Interviewer: What is the target?

Designer: A STAS/SEC14 domain-containing protein from a Chlorobiaceae bacterium. The binder is a nanobody.

Interviewer: The target sequence is MYTIENAGSYIRVVFSGRVNDDDLLNAFKDEVALPDYREKNALWVFDGCECDFSHSCYEELTRYISTYYPRNATRLKTAILTSNNLHQALAELFLGQAEELTYSIRIFQEQSEADAWLRQ

The starting nanobody is EVQLVESGGGLVQPGGSLRLSCAASGRISDVLASGWYRQAPGKGRELVAGILGDGIGIGYADSVKGRFTISRDNAKNTLYLQMNSLRPEDTAVYYCAFVLRDSYSSSSDSKLYWGQGTLVTVSS

Structure prediction before any mutation:
């Protein structure tokens, strides 16, 4: 399951419990349904969940990112917070398919580092 | 500070084979993953094969499964892609990439580093 909080300086998406493909894709769809999603940075938190995402889910998510954050979108950042080296590595590899965008995504294992980067 | 140099591309006939190499040099400390991507003219960049830092987690795009083999020599920080049974649709610029975390700082973030690319052309 997941929650989305849009109060404060950035959108905060928190995953908890067992998380699957549908949860990941629905969380992104809910984020881009917010009226100000292109005006705020985002933080996605995975360090409190059991995540089981398929290869096709990562591919689909990459296409959604390219659709909703096109090359002329500027200065937006999304930080991903995970405590798992495997998830960090997989996320980086799959996001490499979207690196032509001006939209920035970085992956951290420490909350304070993610927060600092988002406020820059 | 980190440099990735691809080699081994070229022109090959359908059904042929090529072996790509990617040598990583500079400050290489914490390799979380590495992989090969390709980009054909007018198309998006595609992850073709990836290998995780433990060397056990290996994955391939469906279009190359059974034909391509990724491997890594950790002592040399060199990534390989053996490409067999090549088809015209495999024509693309191939890029290697390494996911590194700087273990010399207290930073937990990671970064994807890219080579310059090597062209593979498959045509009769």
């Amino acid at each position: 399951m997941y929650t989305i909080e849009n109060a404060g300086s950035y959108i905060r998406v928190v995953f908890s419990g067992r998380v699957n493909d549908d949860d990941l894709l629905n969380a992104f769809k809910d984020e881009v349904a917010l009226p100000d999603y292109r005006e705020k940075n985002a933080l996605w938190v995975f360090d409190g969940c059991e995540c089981d995402f398929s290869h096709s889910c990562y591919e689909e998510l990459t296409r959604y990112i390219s659709t909703y954050y096109p090359r002329n979108a500027t200065r937006l950042k999304t930080a991903i917070l995970t405590s798992n080296n495997l998830h960090q590595a997989l996320a980086e590899l799959f996001l490499g398919q979207a690196e032509e965008l001006t939209y920035s995504i970085r992956i951290f294992q420490e909350q304070s580092e993610a927060d600092a980067w988002l406020r820059q | 500070e980190v440099q990735l140099v691809e080699s081994g591309g070229g022109l090959v006939q359908p059904g042929g084979s090529l072996r790509l190499s990617c040598a990583a040099s500079g400050r290489i400390s914490d390799v979380l993953a590495s992989g090969w991507y390709r980009q054909a003219p007018g198309k998006g960049r595609e992850l073709v094969a990836g290998i995780l830092g433990d060397g056990i987690g290996i994955g391939y795009a469906d279009s190359v499964k059974g034909r391509f083999t990724i491997s890594r020599d950790n002592a040399k920080n060199t990534l390989y892609l053996q490409m067999n049974s090549l088809r015209p649709e495999d024509t693309a610029v191939y890029y290697c990439a390494f996911v590194l975390r700087d273990s010399y700082s207290s930073s937990s973030d990671s970064k994807l580093y890219w080579g310059q690319g090597t062209l593979v052309t498959v045509s009769s």

Where do they meet?

Designer: Mainly along the target's helical stretch from N85 to E99, where greasy L86, L90 and L93 sit among polar residues, and at a neighbouring strand and loop. Numbering is sequential along each chain, not an antibody scheme. All structures and outcomes here are computed, and none is confirmed by experiment.

Interviewer: The first round changes the binder's L to S at position 52, S to A at 108 and S to N at 110. What happens?

Designer: Predicted affinity is lower, so the start remains the running best. In CDR2, S52 trades packing on target L86 and L90 for N85. In CDR3, A108 rests on target R106 without the old hydrogen bonds to Q88 and E113, while N110 keeps the bond to E92 but loses Q88. Any of these losses could matter.

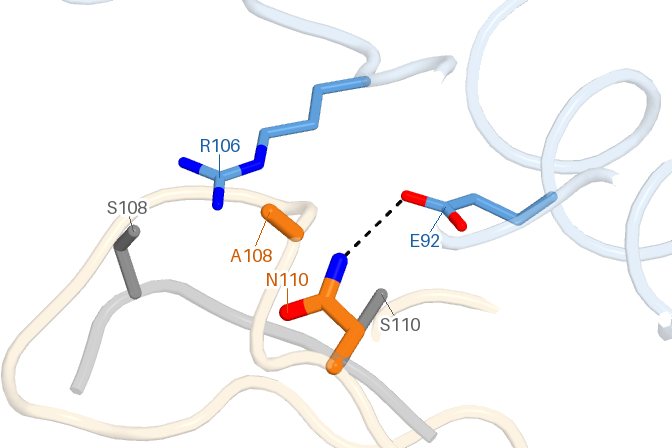
Binder substitutions at 108 (S to A) and 110 (S to N) near target E92 and R106, with old side chains gray, new ones orange and target residues blue. Dashes in these pictures mark polar contacts in a single prediction; the description keeps to bonds found in a majority of the models.

Interviewer: And G to L at position 50, S to V at 107 and L to I at 112?

Designer: The variant is predicted to bind far more weakly, with no reliable placement on the target. Binder G50 grazes target L93, so leucine may not fit there. The other positions start with little or no contact.

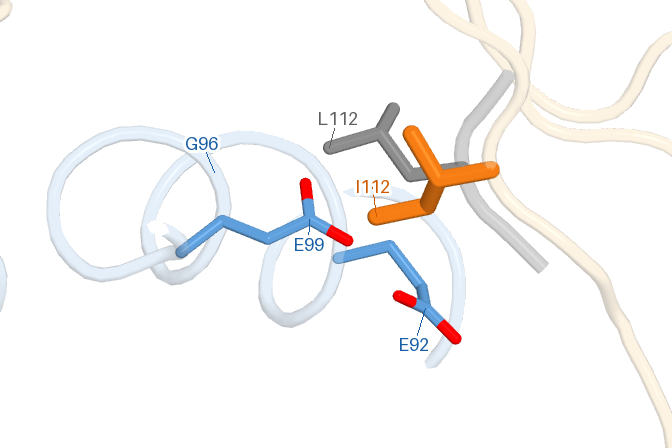
L to I at binder position 112, overlaid near target E92, G96 and E99.

Interviewer: What about CDR1, with L to F at position 32, A to L at 33 and G to Y at 35?

Designer: Predicted affinity is much lower, and no convincing complex forms. Binder L32 normally packs on target Q88, A33 on A89 and L93, and G35 brushes L93. Enlarging them all may hold the helix away.

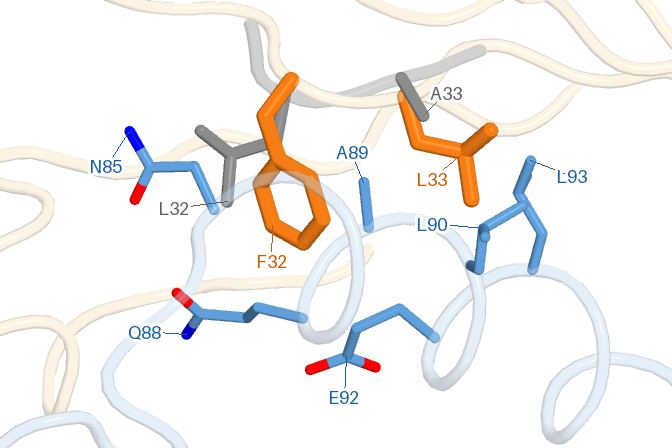
L to F at binder position 32 and A to L at 33, overlaid near target Q88, A89 and L93.

Interviewer: Next is G to F at position 35, V to P at 99 and R to S at 101.

Designer: This is predicted to bind much more weakly, its placement uncertain. Binder V99 packs on target E92 and L93, and R101 hydrogen-bonds to N85. Proline could distort the backbone, serine has little reach, and a ring at 35 may crowd L93.

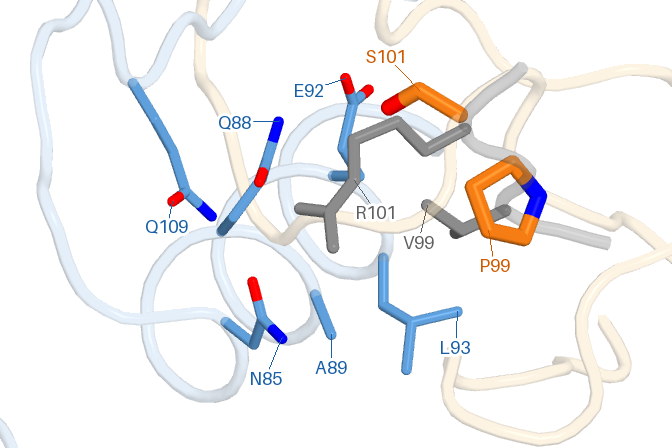
V to P at binder position 99 and R to S at 101, overlaid near target N85, E92 and L93.

Interviewer: How about G to I at position 50, S to K at 108 and D to Y at 109?

Designer: Predicted affinity is far lower, without a dependable pose. Tyrosine cannot reproduce binder D109's salt bridge to target R106, and the other substitutions add bulk where small residues meet the target.

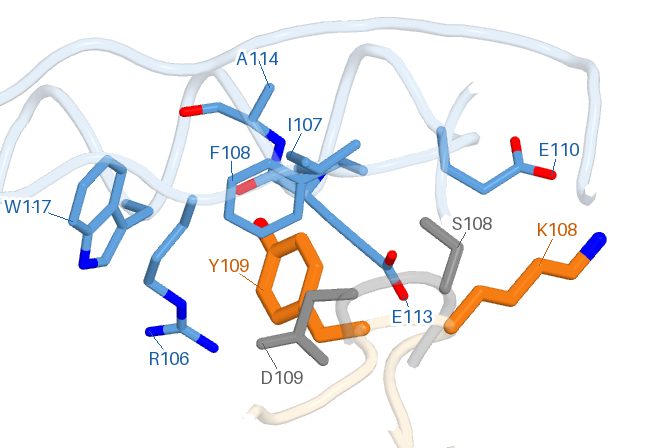
S to K at binder position 108 and D to Y at 109, overlaid near target R106 and E113.

Interviewer: Then L to V at position 52, S to R at 106 and S to Y at 107?

Designer: Predicted affinity is about the same, so the running best stays. Binder V52 still packs on target L86 and L90, suggesting a smaller hydrophobic side chain suffices. Binder Y107 gains packing on target E113, while the new arginine finds no steady partner.

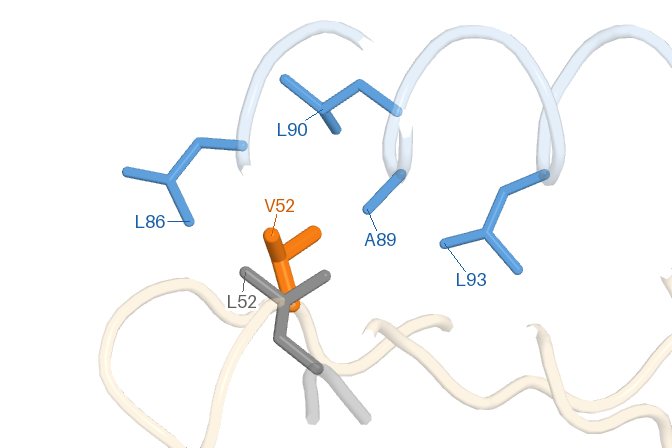
L to V at binder position 52, beside target L86 and L90.

Interviewer: What of S to R at position 34, L to Q at 52 and R to F at 101?

Designer: The nanobody is predicted to bind far more weakly and has no trustworthy pose. Polar glutamine is probably a poor partner for target L86 and L90, as is arginine near L93. Phenylalanine also cannot hydrogen-bond to target N85.

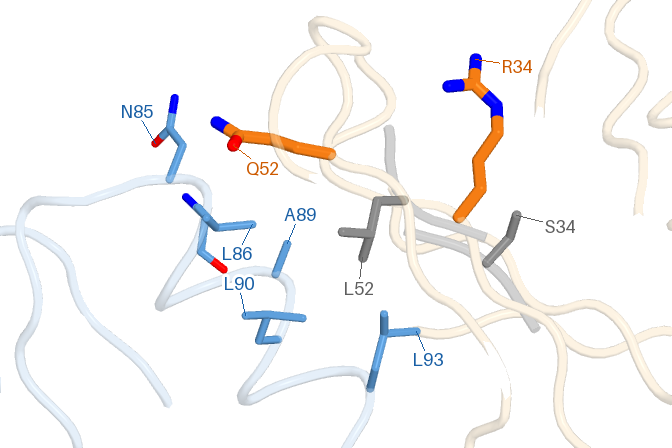
L to Q at binder position 52 and S to R at 34, near target L86, L90 and L93.

Interviewer: And A to W at position 33, V to K at 99 and S to F at 108?

Designer: Much lower predicted affinity, with no settled arrangement. Binder A33 and V99 both lie against target L93, where a large ring or a charge may be hard to accommodate. Phenylalanine also removes binder S108's hydroxyl, which bonds to target E113.

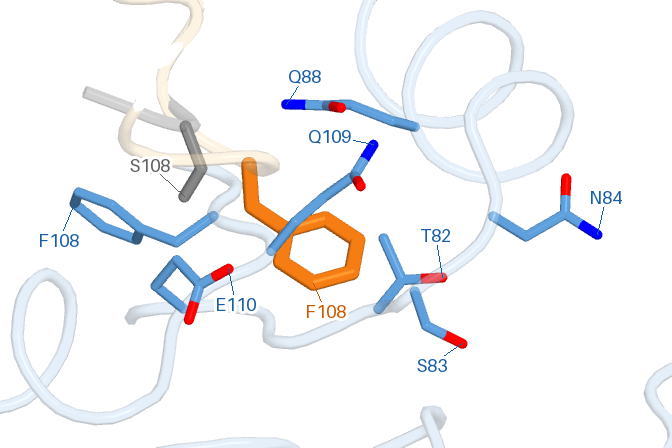
S to F at binder position 108, overlaid near target Q88 and Q109.

Interviewer: Now L to T at position 52, R to Y at 101 and S to L at 108.

Designer: It is predicted to bind more weakly. Binder T52 keeps target L86 but loses L90, and Y101 drops the bond to N85. Binder L108 still packs on target Q109, without the hydrogen bonds to Q88 and E113. Threonine is shaped like valine, so its polarity may explain the lost packing.

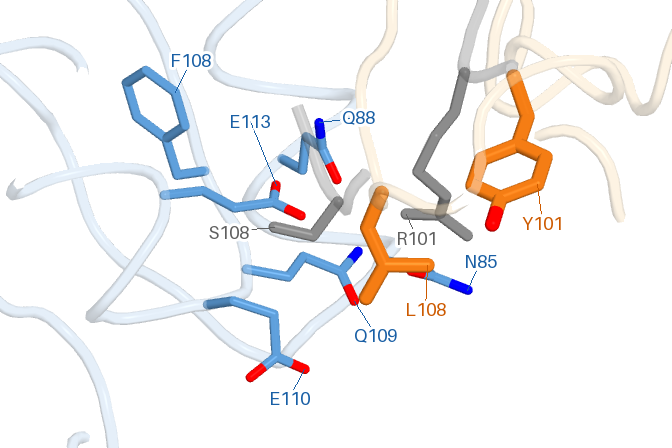
S to L at binder position 108 and R to Y at 101, near target N85, Q109 and E113.

Interviewer: What follows from S to N at positions 106 and 107, with S to D at 110?

Designer: Predicted affinity is far lower, and the pose is unresolved. Binder S110 hydrogen-bonds to target Q88 and E92, so aspartate would put like charges together. That repulsion is plausible, though the asparagines could contribute.

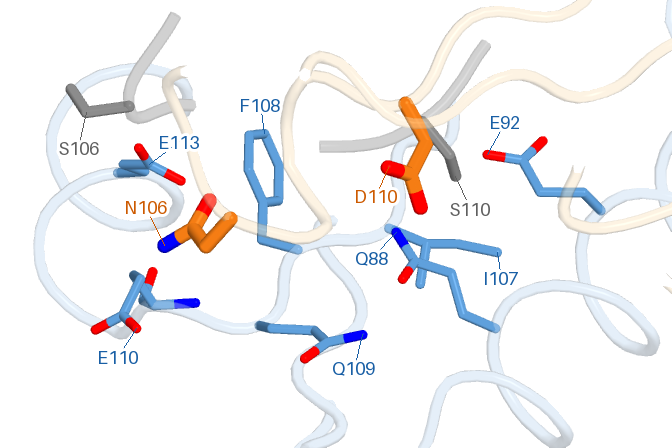
S to D at binder position 110 and S to N at 106, overlaid near target Q88, E92 and E113.

Interviewer: And G to P at position 35, R to Y at 101 and L to I at 112?

Designer: This combination is predicted to bind much more weakly, with no credible docking. Binder Y101 allowed a pose earlier, and isoleucine is a mild change at a glancing contact. Suspicion therefore falls on proline, which may distort the binder's backbone near target L93.

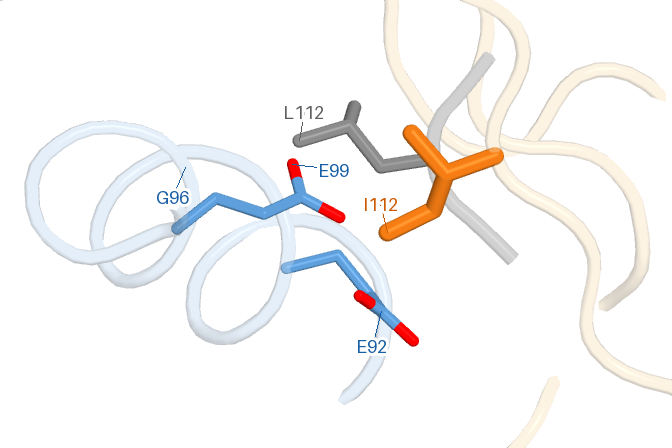
L to I at binder position 112, overlaid beside target E92, G96 and E99.

Interviewer: How do L to V at position 52, K to R at 111 and L to I at 112 fare?

Designer: Predicted affinity is essentially unchanged, and none is kept. Binder V52 again covers target L86 and L90. Binder R111 loses a faint contact with target E92, I112 still skims E92 and G96, and V99 slips off L93. Isoleucine alone thus seems unlikely to explain the earlier lost poses.

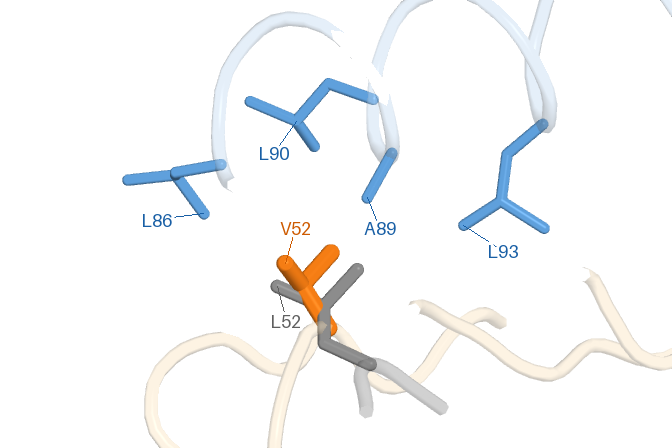
L to V at binder position 52, with target L86, A89, L90 and L93.

Interviewer: Next come V to Y at position 99, S to K at 110 and L to T at 112.

Designer: Predicted affinity is lower, and the nanobody sits differently. Binder Y99 adds packing on target G96, and T112 hydrogen-bonds to the backbone of L93. But K110 gives up the bonds to target Q88 and E92, despite a charge complementary to glutamate. New contacts in a shifted pose need not repay those lost.

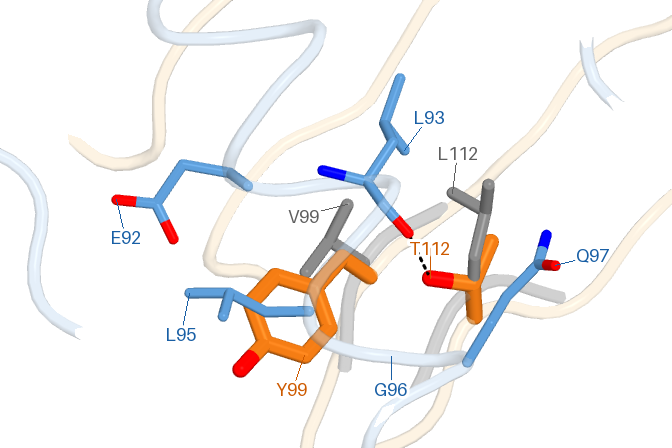
V to Y at binder position 99 and L to T at 112, near target E92, L93 and G96.

Interviewer: What about L to R at position 32, S to F at 108 and K to R at 111?

Designer: This variant is predicted to bind more weakly, in an altered pose. Binder R32 exchanges packing on target Q88 for a salt bridge with E92, and R111 only grazes G96 and E99. Binder F108 lies on target R106, abandoning the bonds to Q88 and E113, which may outweigh the new charge pair.

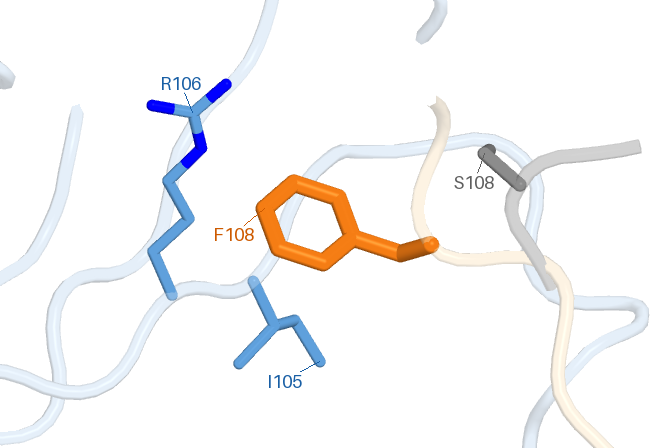
S to F at binder position 108, near target I105 and R106.

Interviewer: And L to E at position 32, S to E at 108 and S to N at 110?

Designer: Predicted affinity is much lower, with no clear binding mode. Binder L32 and S108 both contact target Q88, in a region holding acidic E92 and E113, so added glutamates may be repelled.

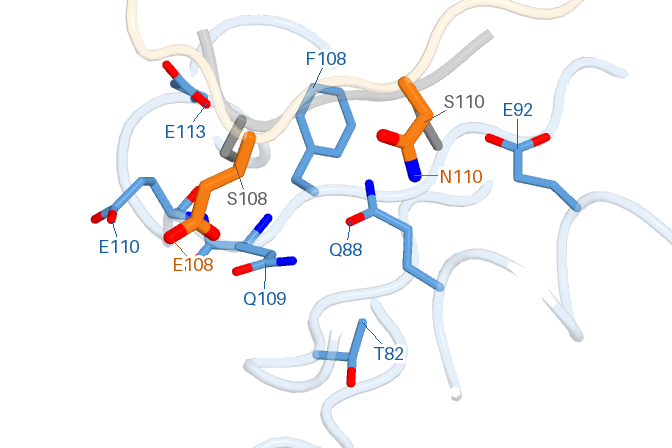
S to E at binder position 108 and S to N at 110, overlaid near target Q88, E92 and E113.

Interviewer: Then G to K at position 35, G to A at 50 and D to Y at 109?

Designer: It is predicted to bind far more weakly and cannot be placed reliably. Both glycines border target L93, where even modest additions might crowd it, and tyrosine forfeits the salt bridge to target R106.

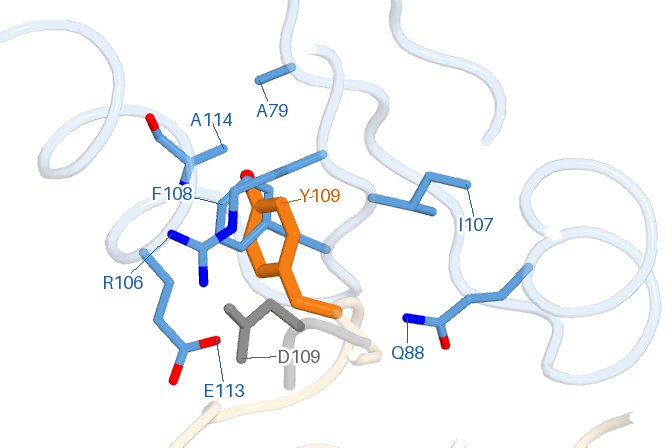
D to Y at binder position 109, overlaid near target R106 and F108.

Interviewer: What happens with S to M at position 34, I to L at 58 and L to H at 112?

Designer: Predicted affinity is higher, and this becomes the running best. Binder L58 packs on target L90, where isoleucine had no steady contact. Binder H112 turns a glancing touch into packing on target E92 and a hydrogen bond to its backbone. M34, like the serine, only brushes target L93.

Elsewhere, binder L32 gains target A89, while L52 loses L90, V99 loses L93 and S110 loses its bond to Q88. The leucine and histidine look like the useful changes, but neither is isolated.

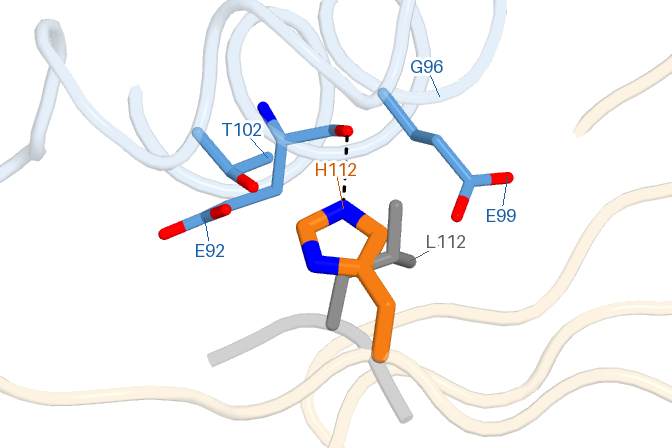
L to H at binder position 112, near target E92, G96 and E99.

Interviewer: On that design, what of D to N at position 30, D to L at 102 and S to T at 110?

Designer: It is predicted to bind more tightly, so these carry forward too. Binder T110 retains the hydrogen bond to target E92 and adds packing, plausibly through its extra methyl. Binder S107 gains hydrogen bonds to target Q88 and Q109, and S108 to R106, although D109's salt bridge disappears. Positions 30 and 102 make no steady contact before or after, so contacts cannot explain any contribution from them.

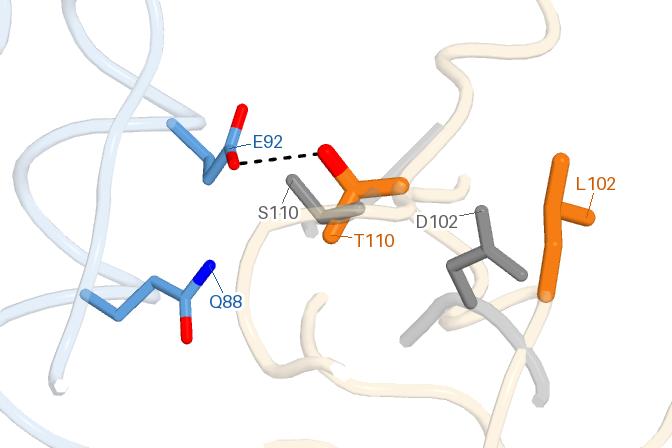
S to T at binder position 110 and D to L at 102, with target Q88 and E92.

Interviewer: Which design is best overall?

Designer: That one, with N30, M34, L58, L102, T110 and H112. Its predicted affinity is far higher than the start's, and its modelled interface is moderately confident.

Its sequence is EVQLVESGGGLVQPGGSLRLSCAASGRISNVLAMGWYRQAPGKGRELVAGILGDGIGLGYADSVKGRFTISRDNAKNTLYLQMNSLRPEDTAVYYCAFVLRLSYSSSSDTKHYWGQGTLVTVSS

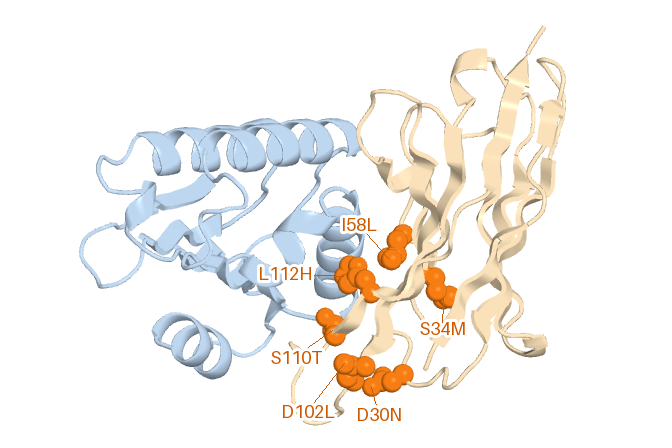
The final complex, with the target pale blue, the binder pale orange and substituted side chains as orange spheres.

Interviewer: So what does this target want from a binder?

Designer: The predictions favor hydrophobic cover for its helix: leucine or valine at binder position 52 against target L86, leucine at 58 against L90, and L32, A33 and framework Y37 and L47 along the stretch from Q88 to Q97.

Around that, they favor polar partners: binder T110 and H112 for target E92, R101 for N85 and Q88, and R45 for E99. Small serines at binder positions 106 to 108 supply hydrogen bonds to the target's adjoining strand and loop and to E113.

They disfavor replacing binder G35 or G50, enlarging A33, making position 52 polar, giving up R101 or S108, and putting acids at 32, 108 or 110. Because the substitutions come in groups, each of those cautions is an inference.